# Side-chain changes in a nanobody against proteasome subunit alpha

The starting design was a 119-residue nanobody (VHH) that sat across a helix and the neighbouring strands of proteasome subunit alpha from Actinomycetota. Nothing was tested at the bench: all structures and effects on binding were computed.

Target sequence: MRPFASSRLSKGAKADLGIAKSEKVMAVGTQLPSGEMLVVATNRALYLQSSGERLRWDELSKAIWAEPILTLTLIDDLGQVIGGRAIELGRATDLPAAIYDRVTDSVIVSERADLGNGAGAMLVARRNSDADQIWWSVVFEAGLDPKDPALITRATKELSQLRASLGI

Starting nanobody: QGQLVESGGGLVQPGGSLRLSCADAGSIFSLYVMAWYRQAPGKERELVARISGVGDTRYADFVKGRFTISRDNAKSTLYLQMNSLKPEDTAMYYCARLELADFGIDYYWGQGTRVTVSA

Predicted structure:
């Protein structure tokens, strides 16, 4: 019996998945029903052999593990949800924890801004692992109009103040 | 939920040691990133150390080398070994579980344990 480890992926499989030589493989698993399609977590991205997808850690906002199903929430460059993935994993016991760690690590800052009158927004900074750049998103709480100019103005001011205090 | 319980704080002389523990009665402890934060009177709460479910650690610059974070996933317990304690380490120490939310991280806090370093 051979447990999965971060260094067990062959050079051929790494190349076939498009994983750069400089990328560090952190966990490897398989996707059901075949059990032959690889799911690979690296220091930069999640690779899904079944679909050919490469998902940067900062393109994911949430990972939910309800064995054997891993559910992922995908976001755009404004921090808005654009979709999800449900992946049935084989016996890859380290992969869910590795994925959770990588998505958590991609979030540099997560703070609520008080916009007055009970209104709020989340101010979130994430690191794009490919570009080594930090990007910010503002997500208004449910029930608020995200196009309201007054809310946008207040959130922009709060974001500028937070960025100045952190130097990022 | 507020099911994080810290222990191990107390009064210690400069140069002394303490070991803090945090029991997590919640489920799926091994999945989450866990952390220790501290808050001195009149100061903002600040990160001390964090450790992922796979054992990756990160320390604040001011505590590197003196403190060691660890976890025992089988016992759902987080630890902070604090050595070479200084008066400026005096604070409430909080255990935190970092959970991914739709739009960032939800922090789940314990009640804290007091550490006092004084002659």

Residues are numbered sequentially along each chain, without an antibody numbering scheme.

All three binding loops reached the target helix spanning P96 to D105. In CDR1, L31 lay against target P96 and Y100, Y32 against Y100, and V33 against T104. In CDR2, S52 and V54 met target D101, with V54 also covering A97 and A98, while binder D56 sat close to the like charge of D101.

In CDR3, L100 nestled among target K62, Y100, V103 and T104. Binder D102 made a salt bridge to target K62 and a backbone hydrogen bond to S61. Binder F103 rested on target M122 and V139, and binder I105 touched target V107 and bonded through its backbone to S110.

## 1. S52D

Predicted affinity decreased sharply with S52D. The serine had rested against target D101, and with aspartate there the nanobody could not be placed with confidence. Repulsion between neighbouring carboxylates was the likely cause, especially with binder D56 already nearby.

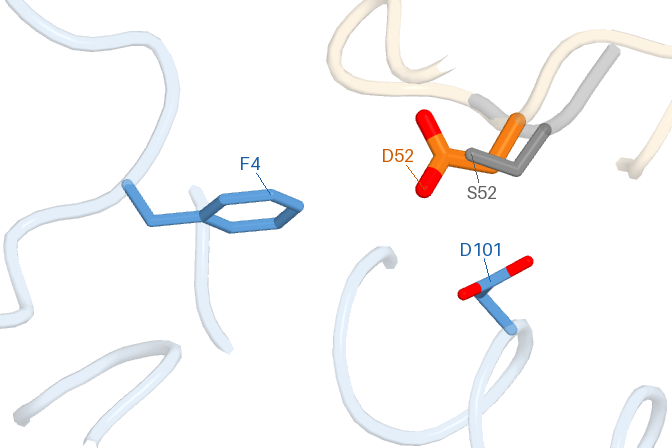
Binder S52D near target F4 and D101, with the old side chain in gray, the new one in orange and target residues in blue. The close-ups each come from a single predicted structure, whose polar contacts are dashed; the discussion ignores those that don't recur across predictions.

## 2. L100W

L100W was predicted to be strongly deleterious. Leucine had fitted among target K62, Y100, V103 and T104 while its backbone bonded to Y100. The variant had no reliable binding pose, which suggested that a broad, rigid indole could not fit this space.

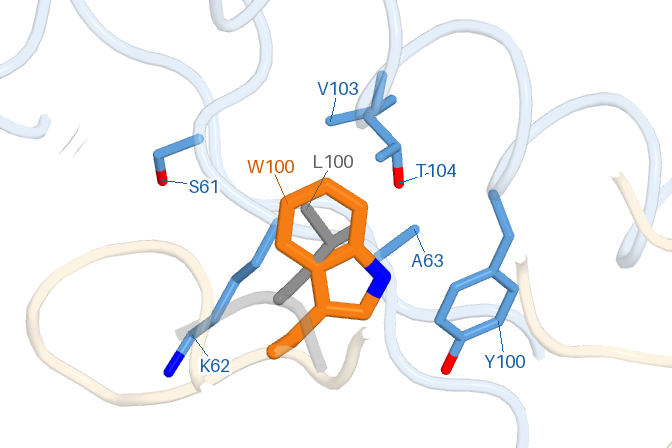
Binder L100W among target S61, K62, A63, Y100, V103 and T104.

## 3. S30N/Y32W/L98R/G104R

The S30N/Y32W/L98R/G104R variant scored far below the starting design. Of the replaced residues, only Y32 had made a firm contact, with target Y100. S30 had grazed target A97, L98 target Y100 and T104, and G104 target S110, V124 and R126. No convincing complex emerged. Added bulk and positive charge may have interfered, but no single substitution could be blamed.

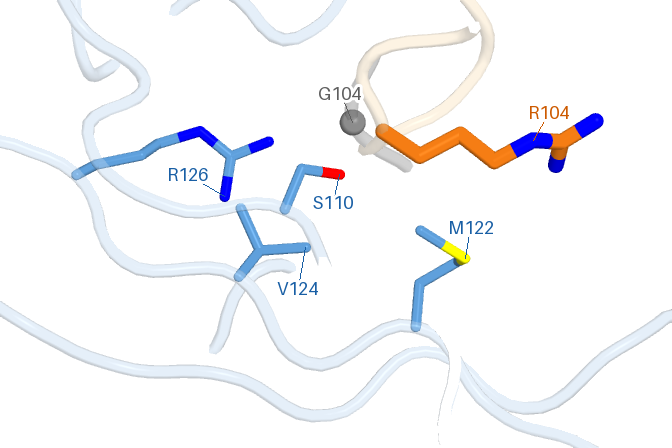
Binder G104R beside target S110, M122, V124 and R126.

## 4. G104N

With G104N alone, predicted binding was much weaker. Glycine had only brushed target S110, V124 and R126, yet replacing it left the pose uncertain, as in variant 3. CDR3 may have needed the small size of glycine here, or the backbone angles that it allows.

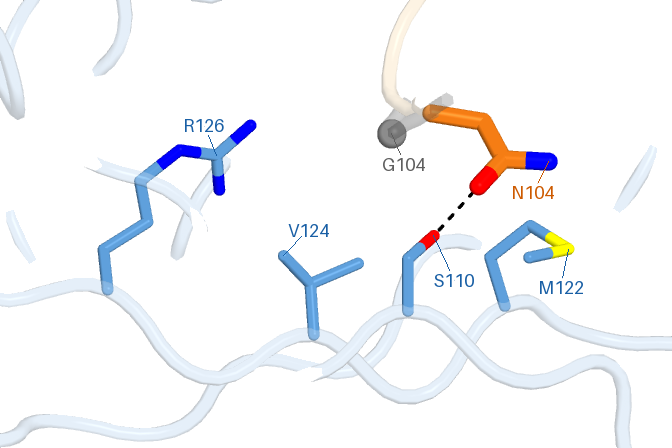
Binder G104N beside target S110, M122, V124 and R126.

## 5. V33M

V33M weakened the modelled interaction. Methionine leaned on target T104 just as valine had, so the contacts did not explain the loss. One possibility was that a compact, beta-branched residue supported this part of CDR1 better than a long, flexible one.

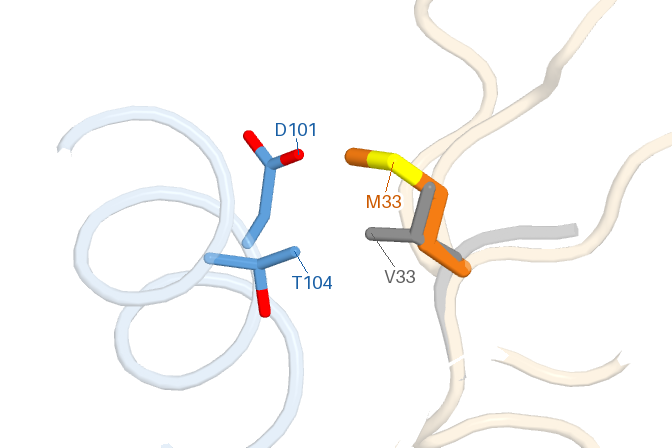
Binder V33M next to target D101 and T104.

## 6. R50L

Predicted affinity decreased with R50L. Arginine had lightly touched target T104 and D105, whereas leucine made no lasting contact. New packing of binder V54 on target D94 and binder L98 on target T104 did not make up the difference. A positive charge near the acidic helix may have been useful even without close packing.

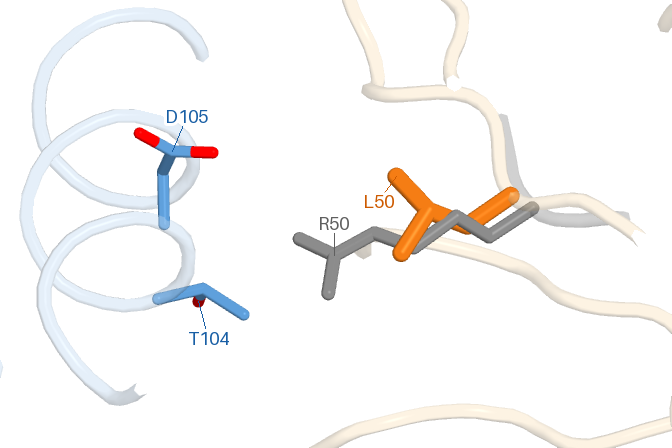
Binder R50L near target T104 and D105.

## 7. S52Y

S52Y increased predicted affinity, and this variant replaced the starting design as the running best. Tyrosine kept the contact with target D101 and extended to D105, which it both lay against and hydrogen-bonded. The backbones of binder G53 and V54 also gained hydrogen bonds to target D101.

Binder D56 no longer crowded the charge of target D101, although binder R58 now approached the positive target R102. An uncharged hydrogen-bond donor with a long reach appeared to suit this acidic face.

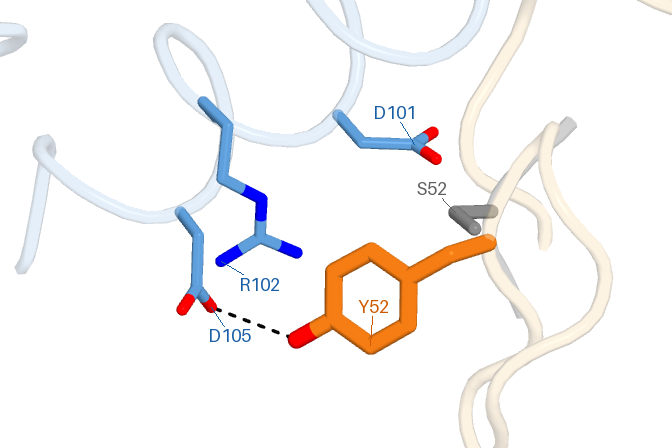
Binder S52Y with target D101, R102 and D105.

## 8. G53S

Added to the S52Y design, G53S was predicted to be deleterious. Serine retained the backbone hydrogen bond to target D101 but found no new partner, and binder L100 lost its contact with target A63. In this setting, the loop may have given up glycine's flexibility for nothing in return.

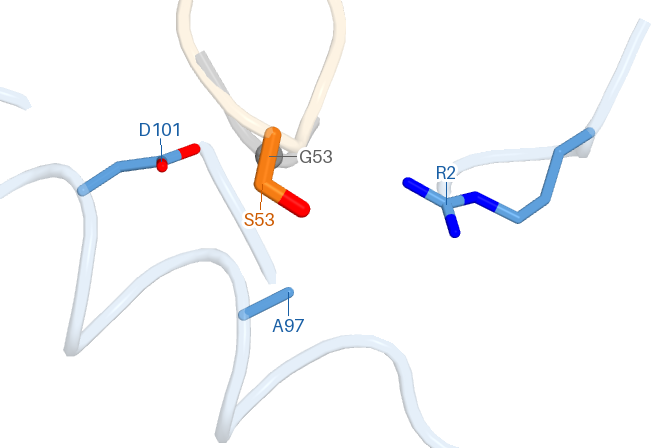
Binder G53S near target R2, A97 and D101.

## 9. V54F

The modelled interaction became much weaker with V54F. Phenylalanine preserved valine's packing on target A97 and A98 and its backbone bond to D101, and also reached D94. Elsewhere, binder R50 lost a salt bridge that it made to target D105 in the running best, while binder L31 and L100 parted from target W65 and A63, respectively. Seating the ring toward D94 may have shifted the whole nanobody.

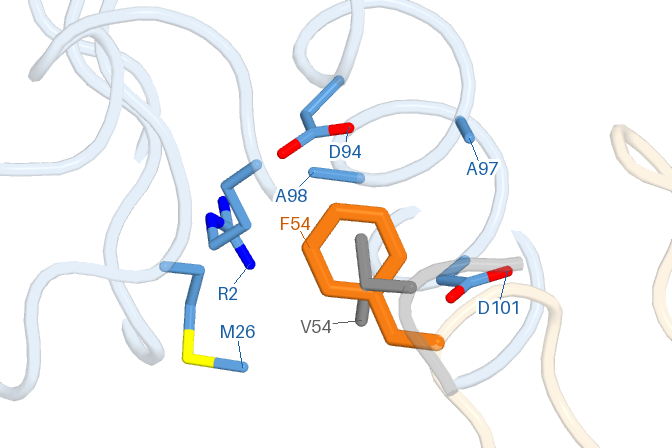
Binder V54F with target R2, M26, D94, A97, A98 and D101.

## 10. A101F

A101F scored far below the running best. Alanine had skimmed target S61 and K62, whereas phenylalanine skimmed only S61, and neighbouring binder L100 lost target A63. The large ring found no surface to cover and perhaps disturbed the seating of CDR3.

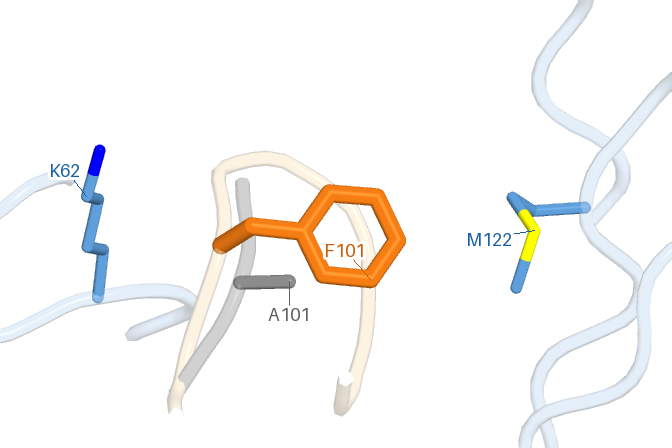
Binder A101F near target K62 and M122.

## 11. V33Y/Y52R/V54Q/F103V

Together, V33Y/Y52R/V54Q/F103V caused a large decrease in predicted affinity. This came despite new polar contacts: binder Y33 hydrogen-bonded to target D105 and the backbone of D101, and binder R52 formed a salt bridge with D105. However, R52 also sat near the like charge of target R102, and binder R50 and R58 lost their own salt bridges to D105.

Binder Q54 kept target A97 but gave up A98 and the backbone bond to D101. Binder V103 still touched target M122 and V139 and made a backbone bond to R126, but missed V81, which phenylalanine had reached. The new interactions seemed to displace existing ones, though the individual effects could not be separated.

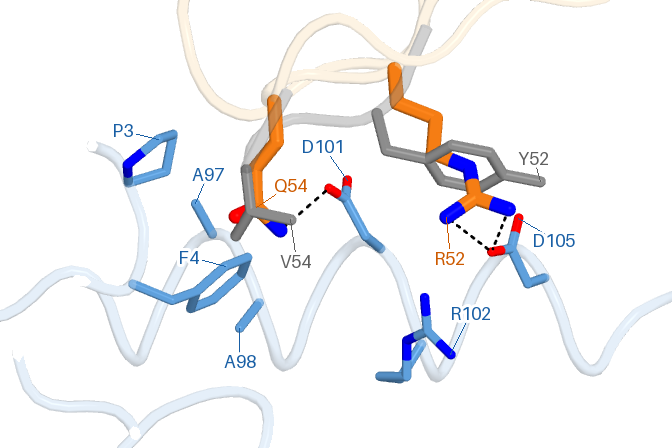
Binder V54Q and Y52R with target P3, F4, A97, A98, D101, R102 and D105.

## 12. A101N

A101N was predicted to be neutral and was not carried forward. Like alanine, asparagine made only glancing contact with target S61 and K62. Binder F103 gained a backbone hydrogen bond to target R126, while binder L100 lost target A63. That loss alone was therefore unlikely to explain the declines in variants 8 to 10.

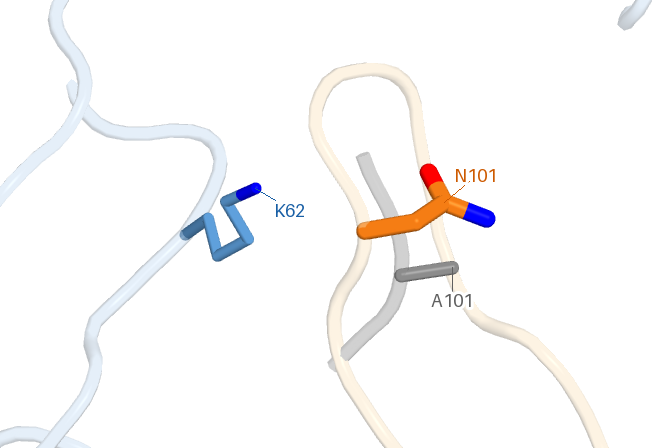
Binder A101N beside target K62.

## 13. L100M

Predicted binding was stronger with L100M, which joined S52Y in the running best. Methionine kept leucine's contacts with target K62, A63, Y100 and V103 but let go of T104, and binder D102 gained packing against target V81. The unbranched, flexible chain may have settled into this recess more easily than leucine or the much larger tryptophan.

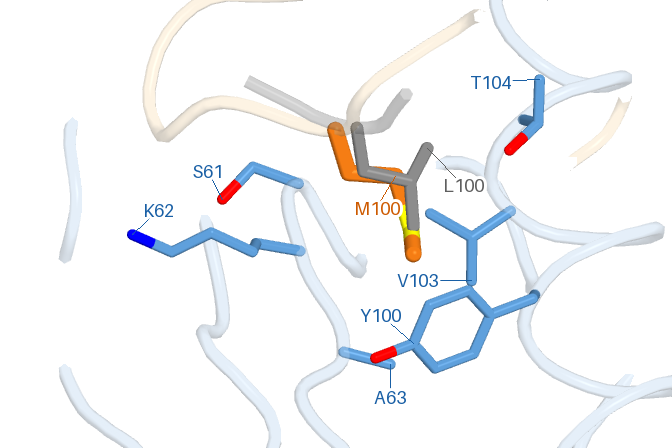
Binder L100M among target S61, K62, A63, Y100, V103 and T104.

## 14. V33I

V33I left predicted affinity essentially unchanged, so valine stayed. Isoleucine touched target D101 as well as T104, while binder D102 lost target V81. Set beside V33M, the result was consistent with a preference for beta-branched side chains here.

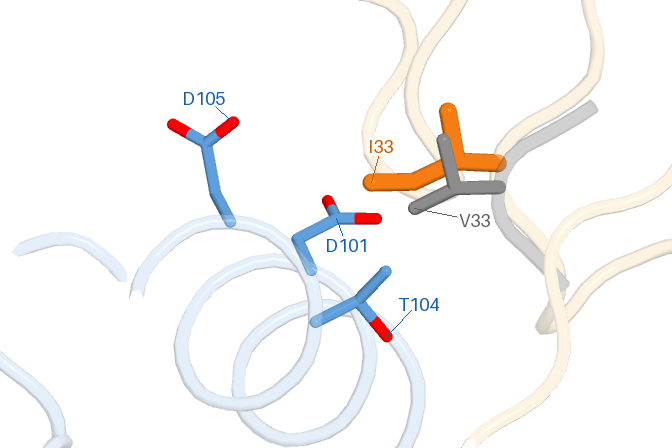
Binder V33I next to target D101, T104 and D105.

## 15. L31T/M100P/A101G/F103G

The combination L31T/M100P/A101G/F103G was predicted to be highly deleterious. Binder L31 had covered target W65, P96, A97 and Y100, binder M100 had filled its recess, and binder F103 had lain on target M122 and V139. Only binder A101 had been peripheral. No dependable pose remained, plausibly because so much hydrophobic surface was removed while proline and the glycines changed the CDR3 backbone.

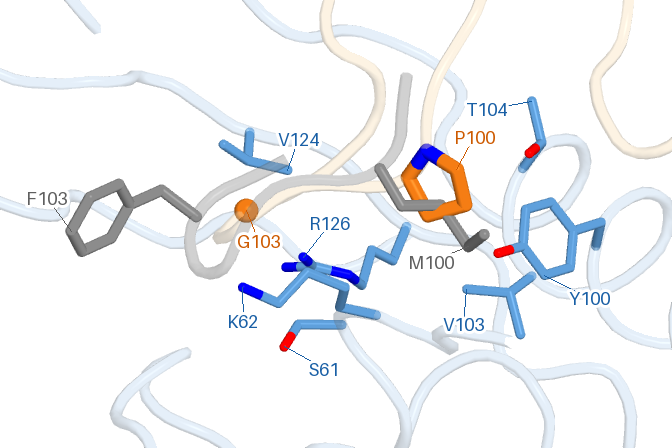
Binder M100P and F103G, laid onto the earlier design's pose, with target S61, K62, Y100, V103, T104, V124 and R126.

## 16. I28D/S30R/G53S/V54Y

I28D/S30R/G53S/V54Y scored above the running best and was carried forward. In CDR1, a faint contact with target W65 passed from I28 to R30, and D28 had no stable partner. In CDR2, both new residues kept their backbone bonds to target D101. Binder S53 added hydrogen bonds to target D101 and the backbone of A97. Binder Y54 left the A97 and A98 patch to lie against target M1, R2, F4 and D101, and hydrogen-bonded to R102.

Binder D56 also reached target M1. The like-charge pairing of binder R58 with target R102 disappeared, as did the salt bridge from binder R50 to target D105.

G53S alone and the similarly aromatic V54F had both lowered predicted affinity. The tyrosine hydroxyl may have favored a different ring position and a loop shape in which serine became useful, but no variant isolated that effect.

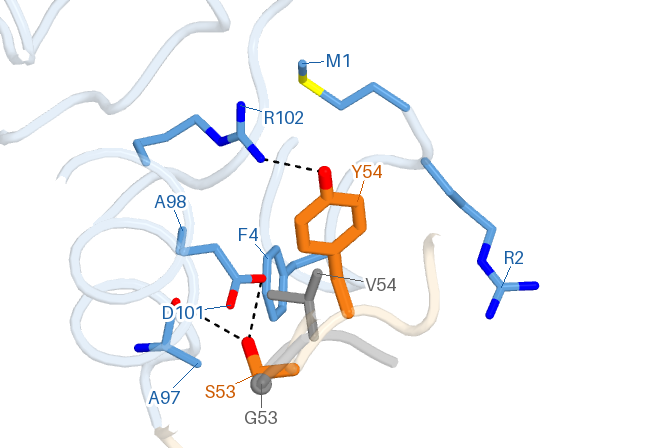
Binder V54Y and G53S with target M1, R2, F4, A97, A98, D101 and R102.

## The resulting design

The best design overall was variant 16, carrying I28D/S30R/S52Y/G53S/V54Y/L100M. It scored far above the starting design, and its interface was predicted with confidence.

Final nanobody: QGQLVESGGGLVQPGGSLRLSCADAGSDFRLYVMAWYRQAPGKERELVARIYSYGDTRYADFVKGRFTISRDNAKSTLYLQMNSLKPEDTAMYYCARLEMADFGIDYYWGQGTRVTVSA

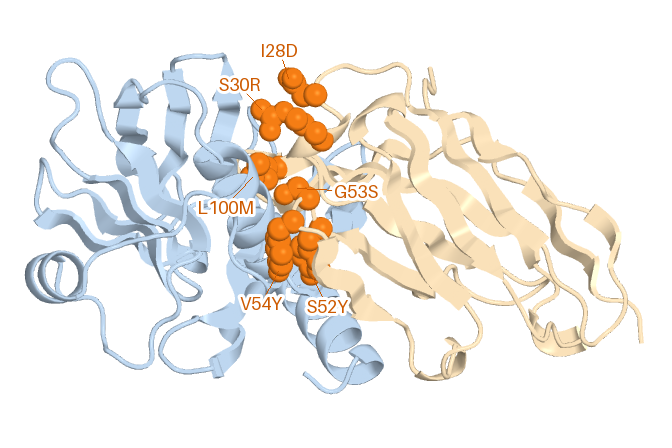
The whole final complex, with the target in pale blue, the binder in pale orange and side chains that differ from the start as orange spheres.

## What this target wants from a binder

Against target D101, R102 and D105, the predictions favored uncharged, hydroxyl-bearing side chains in CDR2. Binder Y52 had the clearest support. S53 and Y54, the latter reaching the target's N-terminal loop, were favored only as part of a combination.

Elsewhere, they favored hydrophobic residues of fitting size: binder L31 and Y32 on target Y100, valine or isoleucine at binder position 33 on target T104, binder M100 between helix and strand, and binder F103 on target V81 and V139. Binder D102 paired with target K62, and the backbone of binder I105 bonded to target S110.

In the binder, the predictions disfavored an acid at position 52, leucine in place of R50, phenylalanine at 54, large aromatic rings at 100 or 101, replacement of G104, and stripping hydrophobic side chains from CDR1 and CDR3 together.